# Interface replacements in a nanobody against a Sphingobacterium protein

The target is a murein L,D-transpeptidase catalytic domain family protein from Sphingobacterium.

Target sequence: MALNTALSSQEELKTTDQQTTSTHRINVERQHTEVDSLYDEMNLGKVLKYEAFRQAMEGRKELPIHNKDIMTVIDFSLASTEKRLVVLDLAHKKVLFNTLVAHGKNSGENYAVNFSNQRESLKSSLGFFTTENTYNGENGYSLVLNGLEEGINDNAKARYVVMHGADYCSTGTIASLGRLGKSYGCPAVPREFAGPIINTIKDGTLLFIYADNSEYLAKTRLIHQPNILMAQFQKRQSAFDHEG

Starting nanobody, numbered sequentially along the chain: EVQLVESGGGVVQPGGSLRLSCAASGFTVIRSLMYWYRQAAGIERELIASIYPYGVTRYVDSVKGRFTISRDNSENTMYLQMNSLRAEDTGLYYCAKPRPPDGFDDFDAPPLKYWGQGTLVTVSS

Predicted structure:
Amino acid sequence: MALNTALSSQEELKTTDQQTTSTHRINVERQHTEVDSLYDEMNLGKVLKYEAFRQAMEGRKELPIHNKDIMTVIDFSLASTEKRLVVLDLAHKKVLFNTLVAHGKNSGENYAVNFSNQRESLKSSLGFFTTENTYNGENGYSLVLNGLEEGINDNAKARYVVMHGADYCSTGTIASLGRLGKSYGCPAVPREFAGPIINTIKDGTLLFIYADNSEYLAKTRLIHQPNILMAQFQKRQSAFDHEG
Amino acid sequence: EVQLVESGGGVVQPGGSLRLSCAASGFTVIRSLMYWYRQAAGIERELIASIYPYGVTRYVDSVKGRFTISRDNSENTMYLQMNSLRAEDTGLYYCAKPRPPDGFDDFDAPPLKYWGQGTLVTVSS
Repeated sequence: MALNTALSSQEELKTTDQQTTSTHRINVERQHTEVDSLYDEMNLGKVLKYEAFRQAMEGRKELPIHNKDIMTVIDFSLASTEKRLVVLDLAHKKVLFNTLVAHGKNSGENYAVNFSNQRESLKSSLGFFTTENTYNGENGYSLVLNGLEEGINDNAKARYVVMHGADYCSTGTIASLGRLGKSYGCPAVPREFAGPIINTIKDGTLLFIYADNSEYLAKTRLIHQPNILMAQFQKRQSAFDHEG
Repeated sequence: EVQLVESGGGVVQPGGSLRLSCAASGFTVIRSLMYWYRQAAGIERELIASIYPYGVTRYVDSVKGRFTISRDNSENTMYLQMNSLRAEDTGLYYCAKPRPPDGFDDFDAPPLKYWGQGTLVTVSS
């Protein structure tokens, strides 16, 4: 009886912070999460937008990924001239790669702003992918990507969306054009990084393509909206513990 | 220049078999995604089979189990083996190649697909 009471107290504290008794949250200050600790510890503020990392980690938690230790994030809210691809080793808390990545021709010019799951759209897709096998094709050493979100990116493999190296994904192209070249929907990386990146992330790791995109956030089932925190603020200001 | 030439079409009885060929030039068939389409009279072209560079094949339900797509690197040719043919399989058969998954194109818009001229398959008694 006493042991169960003590355990219940600990669980109630957790529940107040994280669960059903937390339908009334006494404290609206956002708790420092494991995600926050990892972001700070890895010094990711230098290379990766917090919201991109937060969304990637939220989906990682829910997805059946073979190797959750390696995670790739592409941030298409940034210009093509930025190092907007990051490969993370979450087990060893290291940034393995931070480099350029090109987007699809019909997604935009220097910024990718339009996205699609449709065959032949020539647009990039957003959301969560798993990596699969490699092969040598017309664009050289290539990595098969499988979209994990129905209606959002699940046509990626059928659309032949792969990661590969490309000469137009280079600082030289930026110097010439003021932006990267564009693919037909594939995430293309600098040729010198294609081998190392693909060999690191292949065979069942997570890849997340982020953009500041309200249409994606409205469709995805893997990411809770930022306004959840705002609802929690409002709830606390007029709220009470709701036993649940 | 990318070119595709279909052959092997003809007249066949229901239940019969036919093998179509798609001879390719200007690219390497086994390194490319390749398609078979068919077009019945008065209908838009229908994708019926795909083969990826890494060997995976996909078929629409109406031909699955009856049609088999394959490739021969030494001939740079893709094939469609059609078995248990039915009257509704009658039509003009095309092979197609999408543009590579990547391309840098600030000047010209290359075609989304390269097509052959087609080969006619007639299934009738």

All structures and binding effects described here are computed predictions, and none has been measured experimentally.

## Trial 1: Y54Q

The starting nanobody is the first template, meaning the best design so far. Y54Q replaces its CDR2 residue Tyr54, which rests against target Tyr135 and Val144. The binder bearing Y54Q is predicted to fall far short of the template. The variant cannot be placed reliably on the target, but a flexible, polar glutamine probably covers these hydrophobic strand residues less well than a ring does.

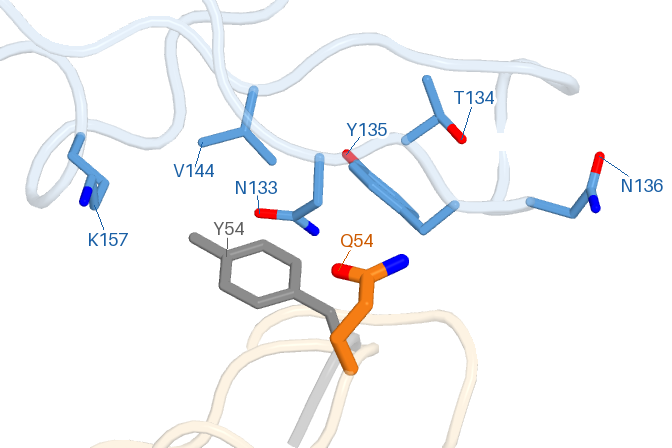
Y54Q laid onto the template's pose, with the old side chain gray, the new one orange, and target residues, including Tyr135 and Val144, blue. These views use one predicted model apiece and draw its polar contacts as dashes; the text goes by what most predictions agree on, which may be fewer bonds.

## Trial 2: R99L

R99L puts leucine in place of CDR3 Arg99, which only grazes target Tyr184. This variant is modelled to bind less well than the template. Its pose is uncertain, and so faint an original contact does not explain the loss.

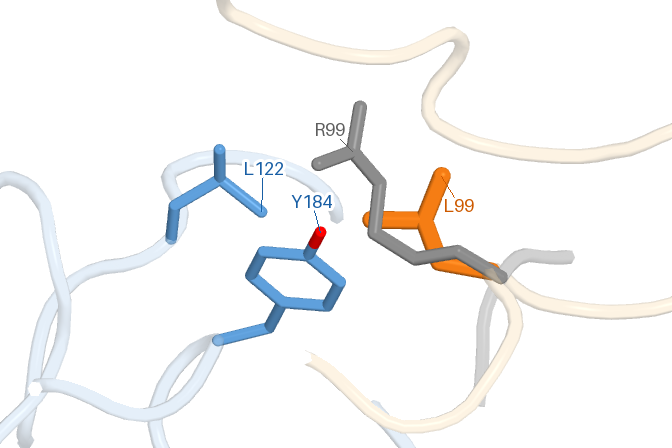
R99L near target Leu122 and Tyr184.

## Trial 3: Y52P+P100G

In CDR2, Tyr52 hydrogen-bonds to the backbone of target Ala158 and lies against target Tyr160, while CDR3 Pro100 touches target Glu138. Applied to the template, Y52P+P100G is predicted to be highly detrimental to binding. No dependable pose emerges. Proline lacks tyrosine's aromatic ring and hydroxyl, and glycine may loosen CDR3, so either replacement could be responsible.

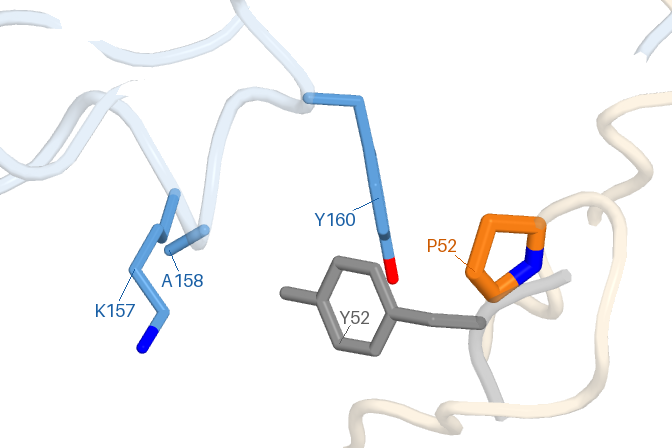
Y52P near target Lys157, Ala158 and Tyr160.

## Trial 4: Y52W

Y52W enlarges the binder ring that meets target Ala158 and Tyr160. The binder bearing it is predicted to underperform the template by a wide margin. Its contacts are unresolved, but tryptophan may be too bulky here, and it has no hydroxyl to offer the target backbone.

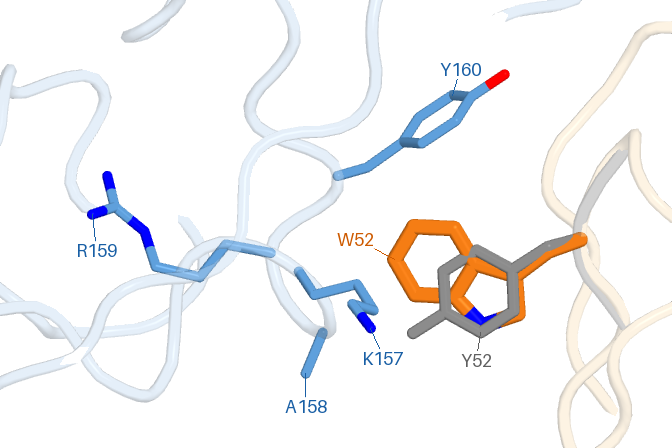
Y52W laid onto the template's pose, beside target Ala158 and Tyr160.

## Trial 5: Y52H

Y52H presents a smaller, polar ring to the same target residues, Ala158 and Tyr160. This variant is expected to bind more weakly than the template, though the drop is smaller than with tryptophan. Again the pose is unclear. Histidine may fit the space yet be too short to reproduce tyrosine's hydrogen bond.

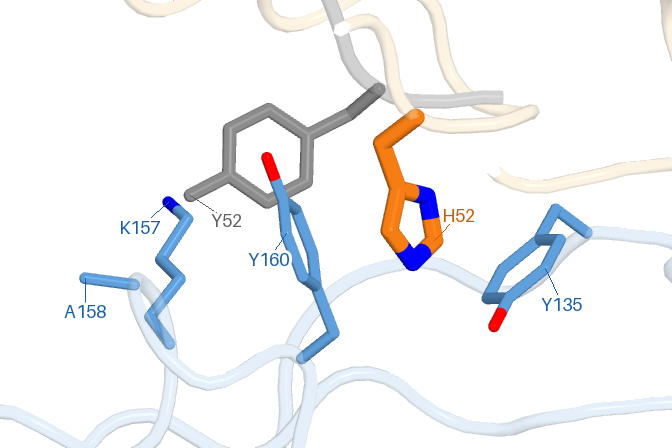
Y52H among target Tyr135, Lys157, Ala158 and Tyr160.

## Trial 6: F104S

F104S removes the CDR3 phenyl ring that leans on Leu177 in a target helix. The replacement is predicted to be detrimental to binding. The variant has no trustworthy pose, but a small, polar serine would plausibly forfeit this hydrophobic contact.

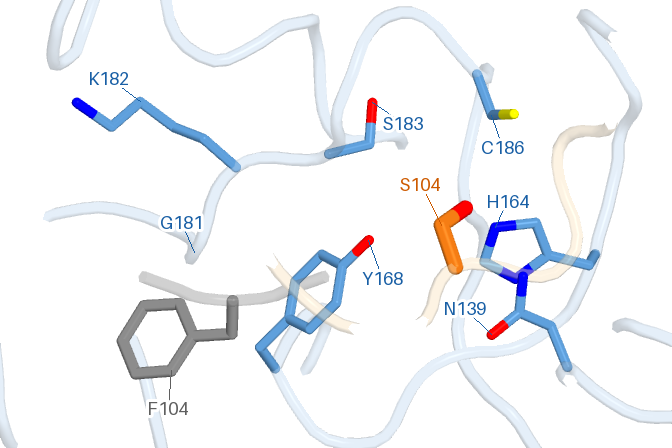
F104S laid onto the template's pose, near target Tyr168, Lys182 and Ser183.

## Trial 7: K97T

K97T replaces CDR3 Lys97, which forms a salt bridge with target Glu138. The binder bearing K97T is predicted to perform far worse than the template. Although its placement is uncertain, threonine is short and neutral, and probably leaves the target carboxylate without its charged partner.

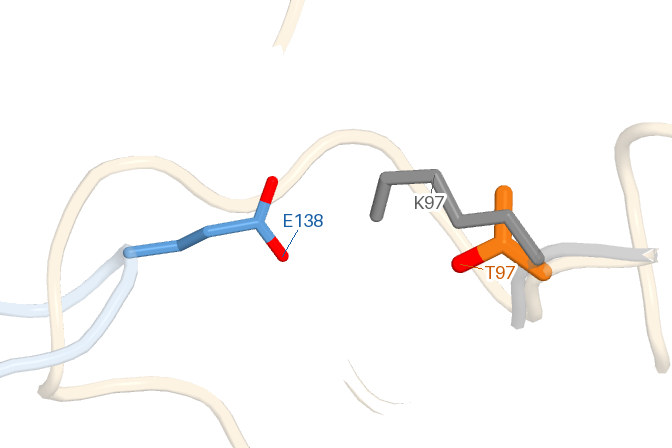
K97T laid onto the template's pose, with target Glu138.

## Trial 8: R31H

R31H alters CDR1 Arg31, which lies against target Gly137 and hydrogen-bonds to its backbone. This variant is modelled to bind much more poorly than the template. Its contacts cannot be assigned with confidence, but histidine may lack the reach and flexibility to follow this target loop.

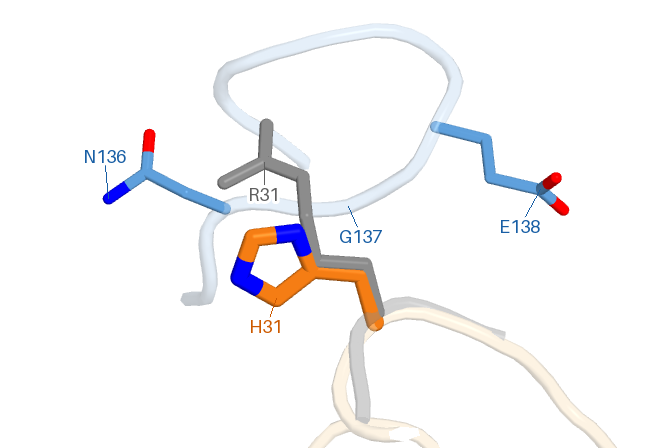
R31H laid onto the template's pose, beside target Asn136, Gly137 and Glu138.

## Trial 9: Y54W

Y54W substitutes tryptophan for binder Tyr54, which sits on target Tyr135 and Val144. Applied to the template, it is predicted to benefit binding. Trp54 keeps those partners and also reaches target Tyr160. Elsewhere, binder Asp102 gains a backbone hydrogen bond to target Asn139, while binder Asp105 loses its backbone bond to target Lys105. Together with the glutamine result, this suggests that the patch rewards a broad aromatic surface. Y54W joins the template.

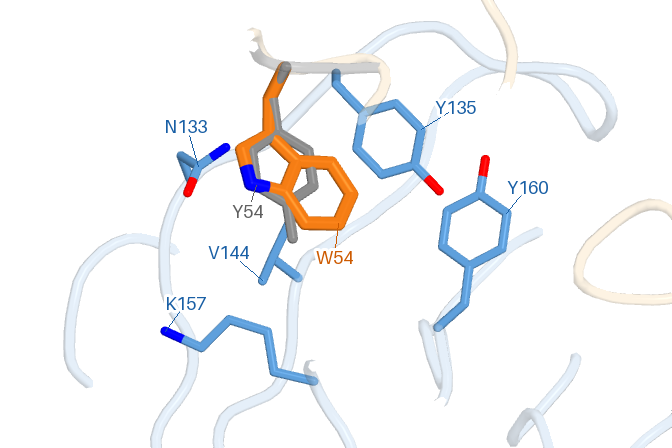
Y54W with target Tyr135, Val144 and Tyr160.

## Trial 10: G103Y+P111D

Both replacements lie in CDR3, where Gly103 brushes target Lys182, Ser183 and Tyr184, and Pro111 makes no lasting contact. The binder bearing G103Y+P111D is predicted to outperform the template. Its Tyr103 packs against target Asp167 and Tyr168 and hydrogen-bonds to target Thr173, while its Asp111 finds no steady partner.

The pose also shifts. Binder Pro101 moves from target Asn139 to Ser183 and Tyr184, and binder Phe107 gains a backbone hydrogen bond to target Lys105. Binder Arg99 and Pro100 lose their packing on target Tyr184 and Glu138, respectively. The gain could come from the new ring or from an effect of either replacement on loop shape. Both are carried forward.

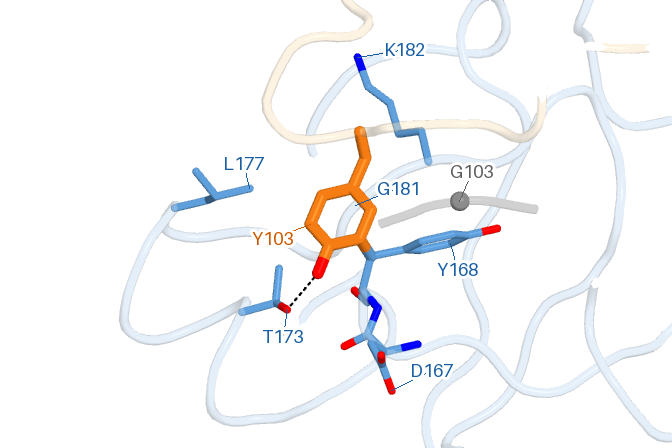
G103Y with the old binder laid onto the new pose, near target Asp167, Tyr168 and Thr173.

## Trial 11: S32A

S32A removes the hydroxyl of CDR1 Ser32, a residue that touches and hydrogen-bonds to target Glu138. This variant roughly matches the template in predicted binding. Ala32 keeps the packing without the hydrogen bond, which suggests that the bond adds little net benefit. The template retains serine.

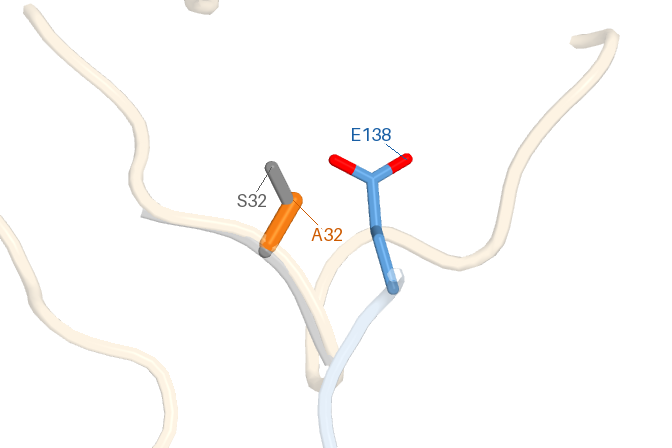
S32A beside target Glu138.

## Trial 12: P100V+L112F

In the template's CDR3, Pro100 only skims target Tyr184, and Leu112 rests on target Leu122. Applied together, P100V+L112F is predicted to be beneficial for binding. Binder Val100 packs against target Glu138, and binder Phe112 spans target Lys105, Leu122 and Tyr184. In the framework, Tyr37 gains a hydrogen bond to target Glu120 and Leu47 meets target Arg119. Binder Arg99 regains target Tyr184, while binder Phe104 leaves target Leu177.

The larger ring may fill more space, and valine may let the loop settle differently, but their contributions are not separated. Both enter the template.

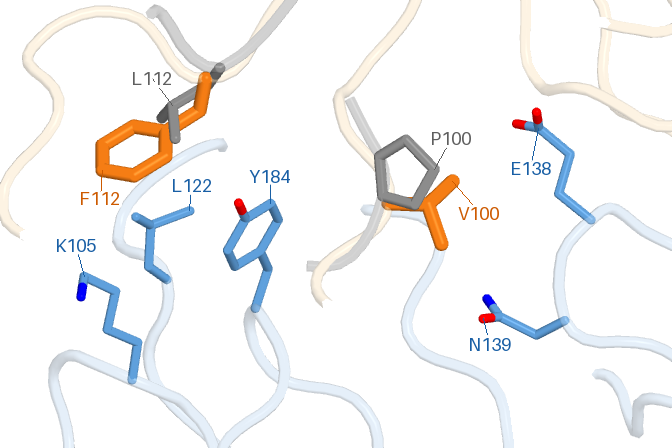
P100V+L112F with target Lys105, Leu122, Glu138 and Tyr184.

## Trial 13: R58Y+V100P

R58Y replaces CDR2 Arg58, which lies against target Ala158, and V100P restores proline where binder Val100 meets target Glu138. The binder bearing this pair is predicted to trail the template badly. Its Tyr58 has no stable contact, its Pro100 only grazes target Tyr184, and its Tyr37 loses a hydrogen bond to target Arg119. Packing disappears at both replaced positions, so either may contribute. The template is unchanged.

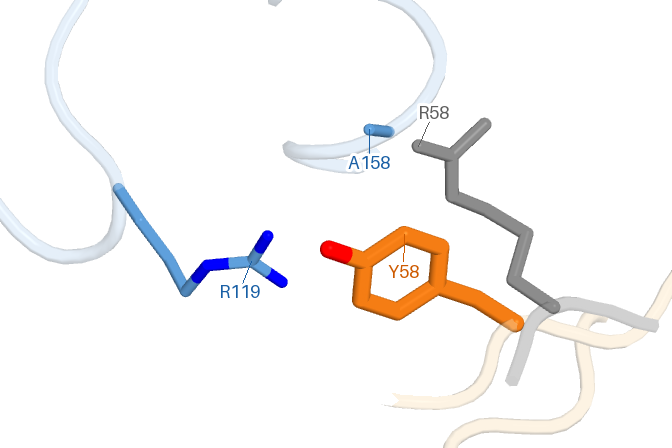
R58Y near target Arg119 and Ala158.

## Trial 14: Y103G

Y103G removes the side chain of binder Tyr103, which now lies against target Thr173 and Leu177. This variant is modelled to bind better than the template. Gly103 forms a backbone-to-backbone hydrogen bond with target Lys182, and binder Phe104 settles onto target Tyr168, Thr173 and Leu177, although binder Arg99 loses target Tyr184.

The neighboring binder rings may have been competing for one surface. The gain in trial 10 may therefore reflect P111D, or tyrosine may have suited the loop only before P100V+L112F. Y103G is carried forward.

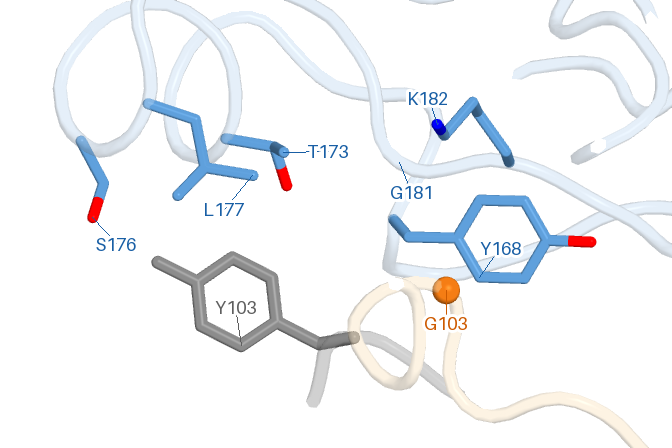
Y103G with target Tyr168, Thr173, Leu177 and Lys182.

## Trial 15: Y52A+K113Y

Binder Tyr52 packs against target Ala158 and Tyr160 and hydrogen-bonds to the Ala158 backbone. Binder Lys113 forms a salt bridge with target Glu120, close to the like charge of target Arg119. Applied to the template, Y52A+K113Y is predicted to be strongly detrimental to binding.

Ala52 keeps only the contact with target Tyr160, while Tyr113 touches and hydrogen-bonds to target Glu120. Binder Ser50 gains a hydrogen bond to target Tyr160, but binder Pro53 loses that ring and binder Gly103 loses its bond to target Lys182. Earlier trials make the loss of Tyr52 a likely cause, though the missing salt bridge may also matter. Neither replacement is kept.

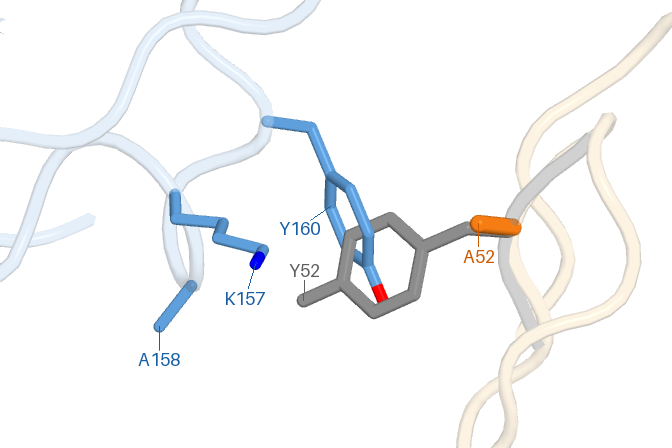
Y52A near target Lys157, Ala158 and Tyr160.

## The final design and what the target favors

The best design is that of trial 14. It differs from the start by Y54W+P100V+P111D+L112F and is predicted to bind far better, with a confidently modelled interface.

Final sequence: EVQLVESGGGVVQPGGSLRLSCAASGFTVIRSLMYWYRQAAGIERELIASIYPWGVTRYVDSVKGRFTISRDNSENTMYLQMNSLRAEDTGLYYCAKPRVPDGFDDFDAPDFKYWGQGTLVTVSS

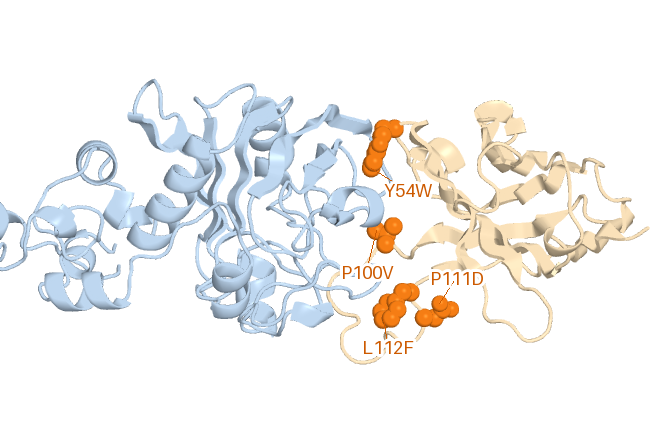
The final complex, with the target pale blue, the binder pale orange, and side chains that differ from the start as orange spheres.

The predictions favor aromatic CDR2 side chains over target Tyr135, Val144 and Tyr160: a broad tryptophan at binder position 54, and at 52 a tyrosine that can also bond to the target backbone. They favor a long arginine at binder position 31 against target Gly137, and a positive lysine at 97 opposite target Glu138.

In CDR3, the preferred arrangement has glycine at 103 and phenylalanine at 104, whose ring covers target Tyr168, Thr173 and Leu177. Binder Arg99 is preferred to leucine for unclear reasons. Binder Arg58, Val100, Asp111, Phe112 and Lys113 are supported only by paired replacements, and position 32 accepts serine or alanine.

The predictions argue against trading the binder's rings at 54 or 104 for smaller polar groups, shortening Arg31 to histidine, neutralizing Lys97, or exchanging Tyr52 even for tryptophan or histidine.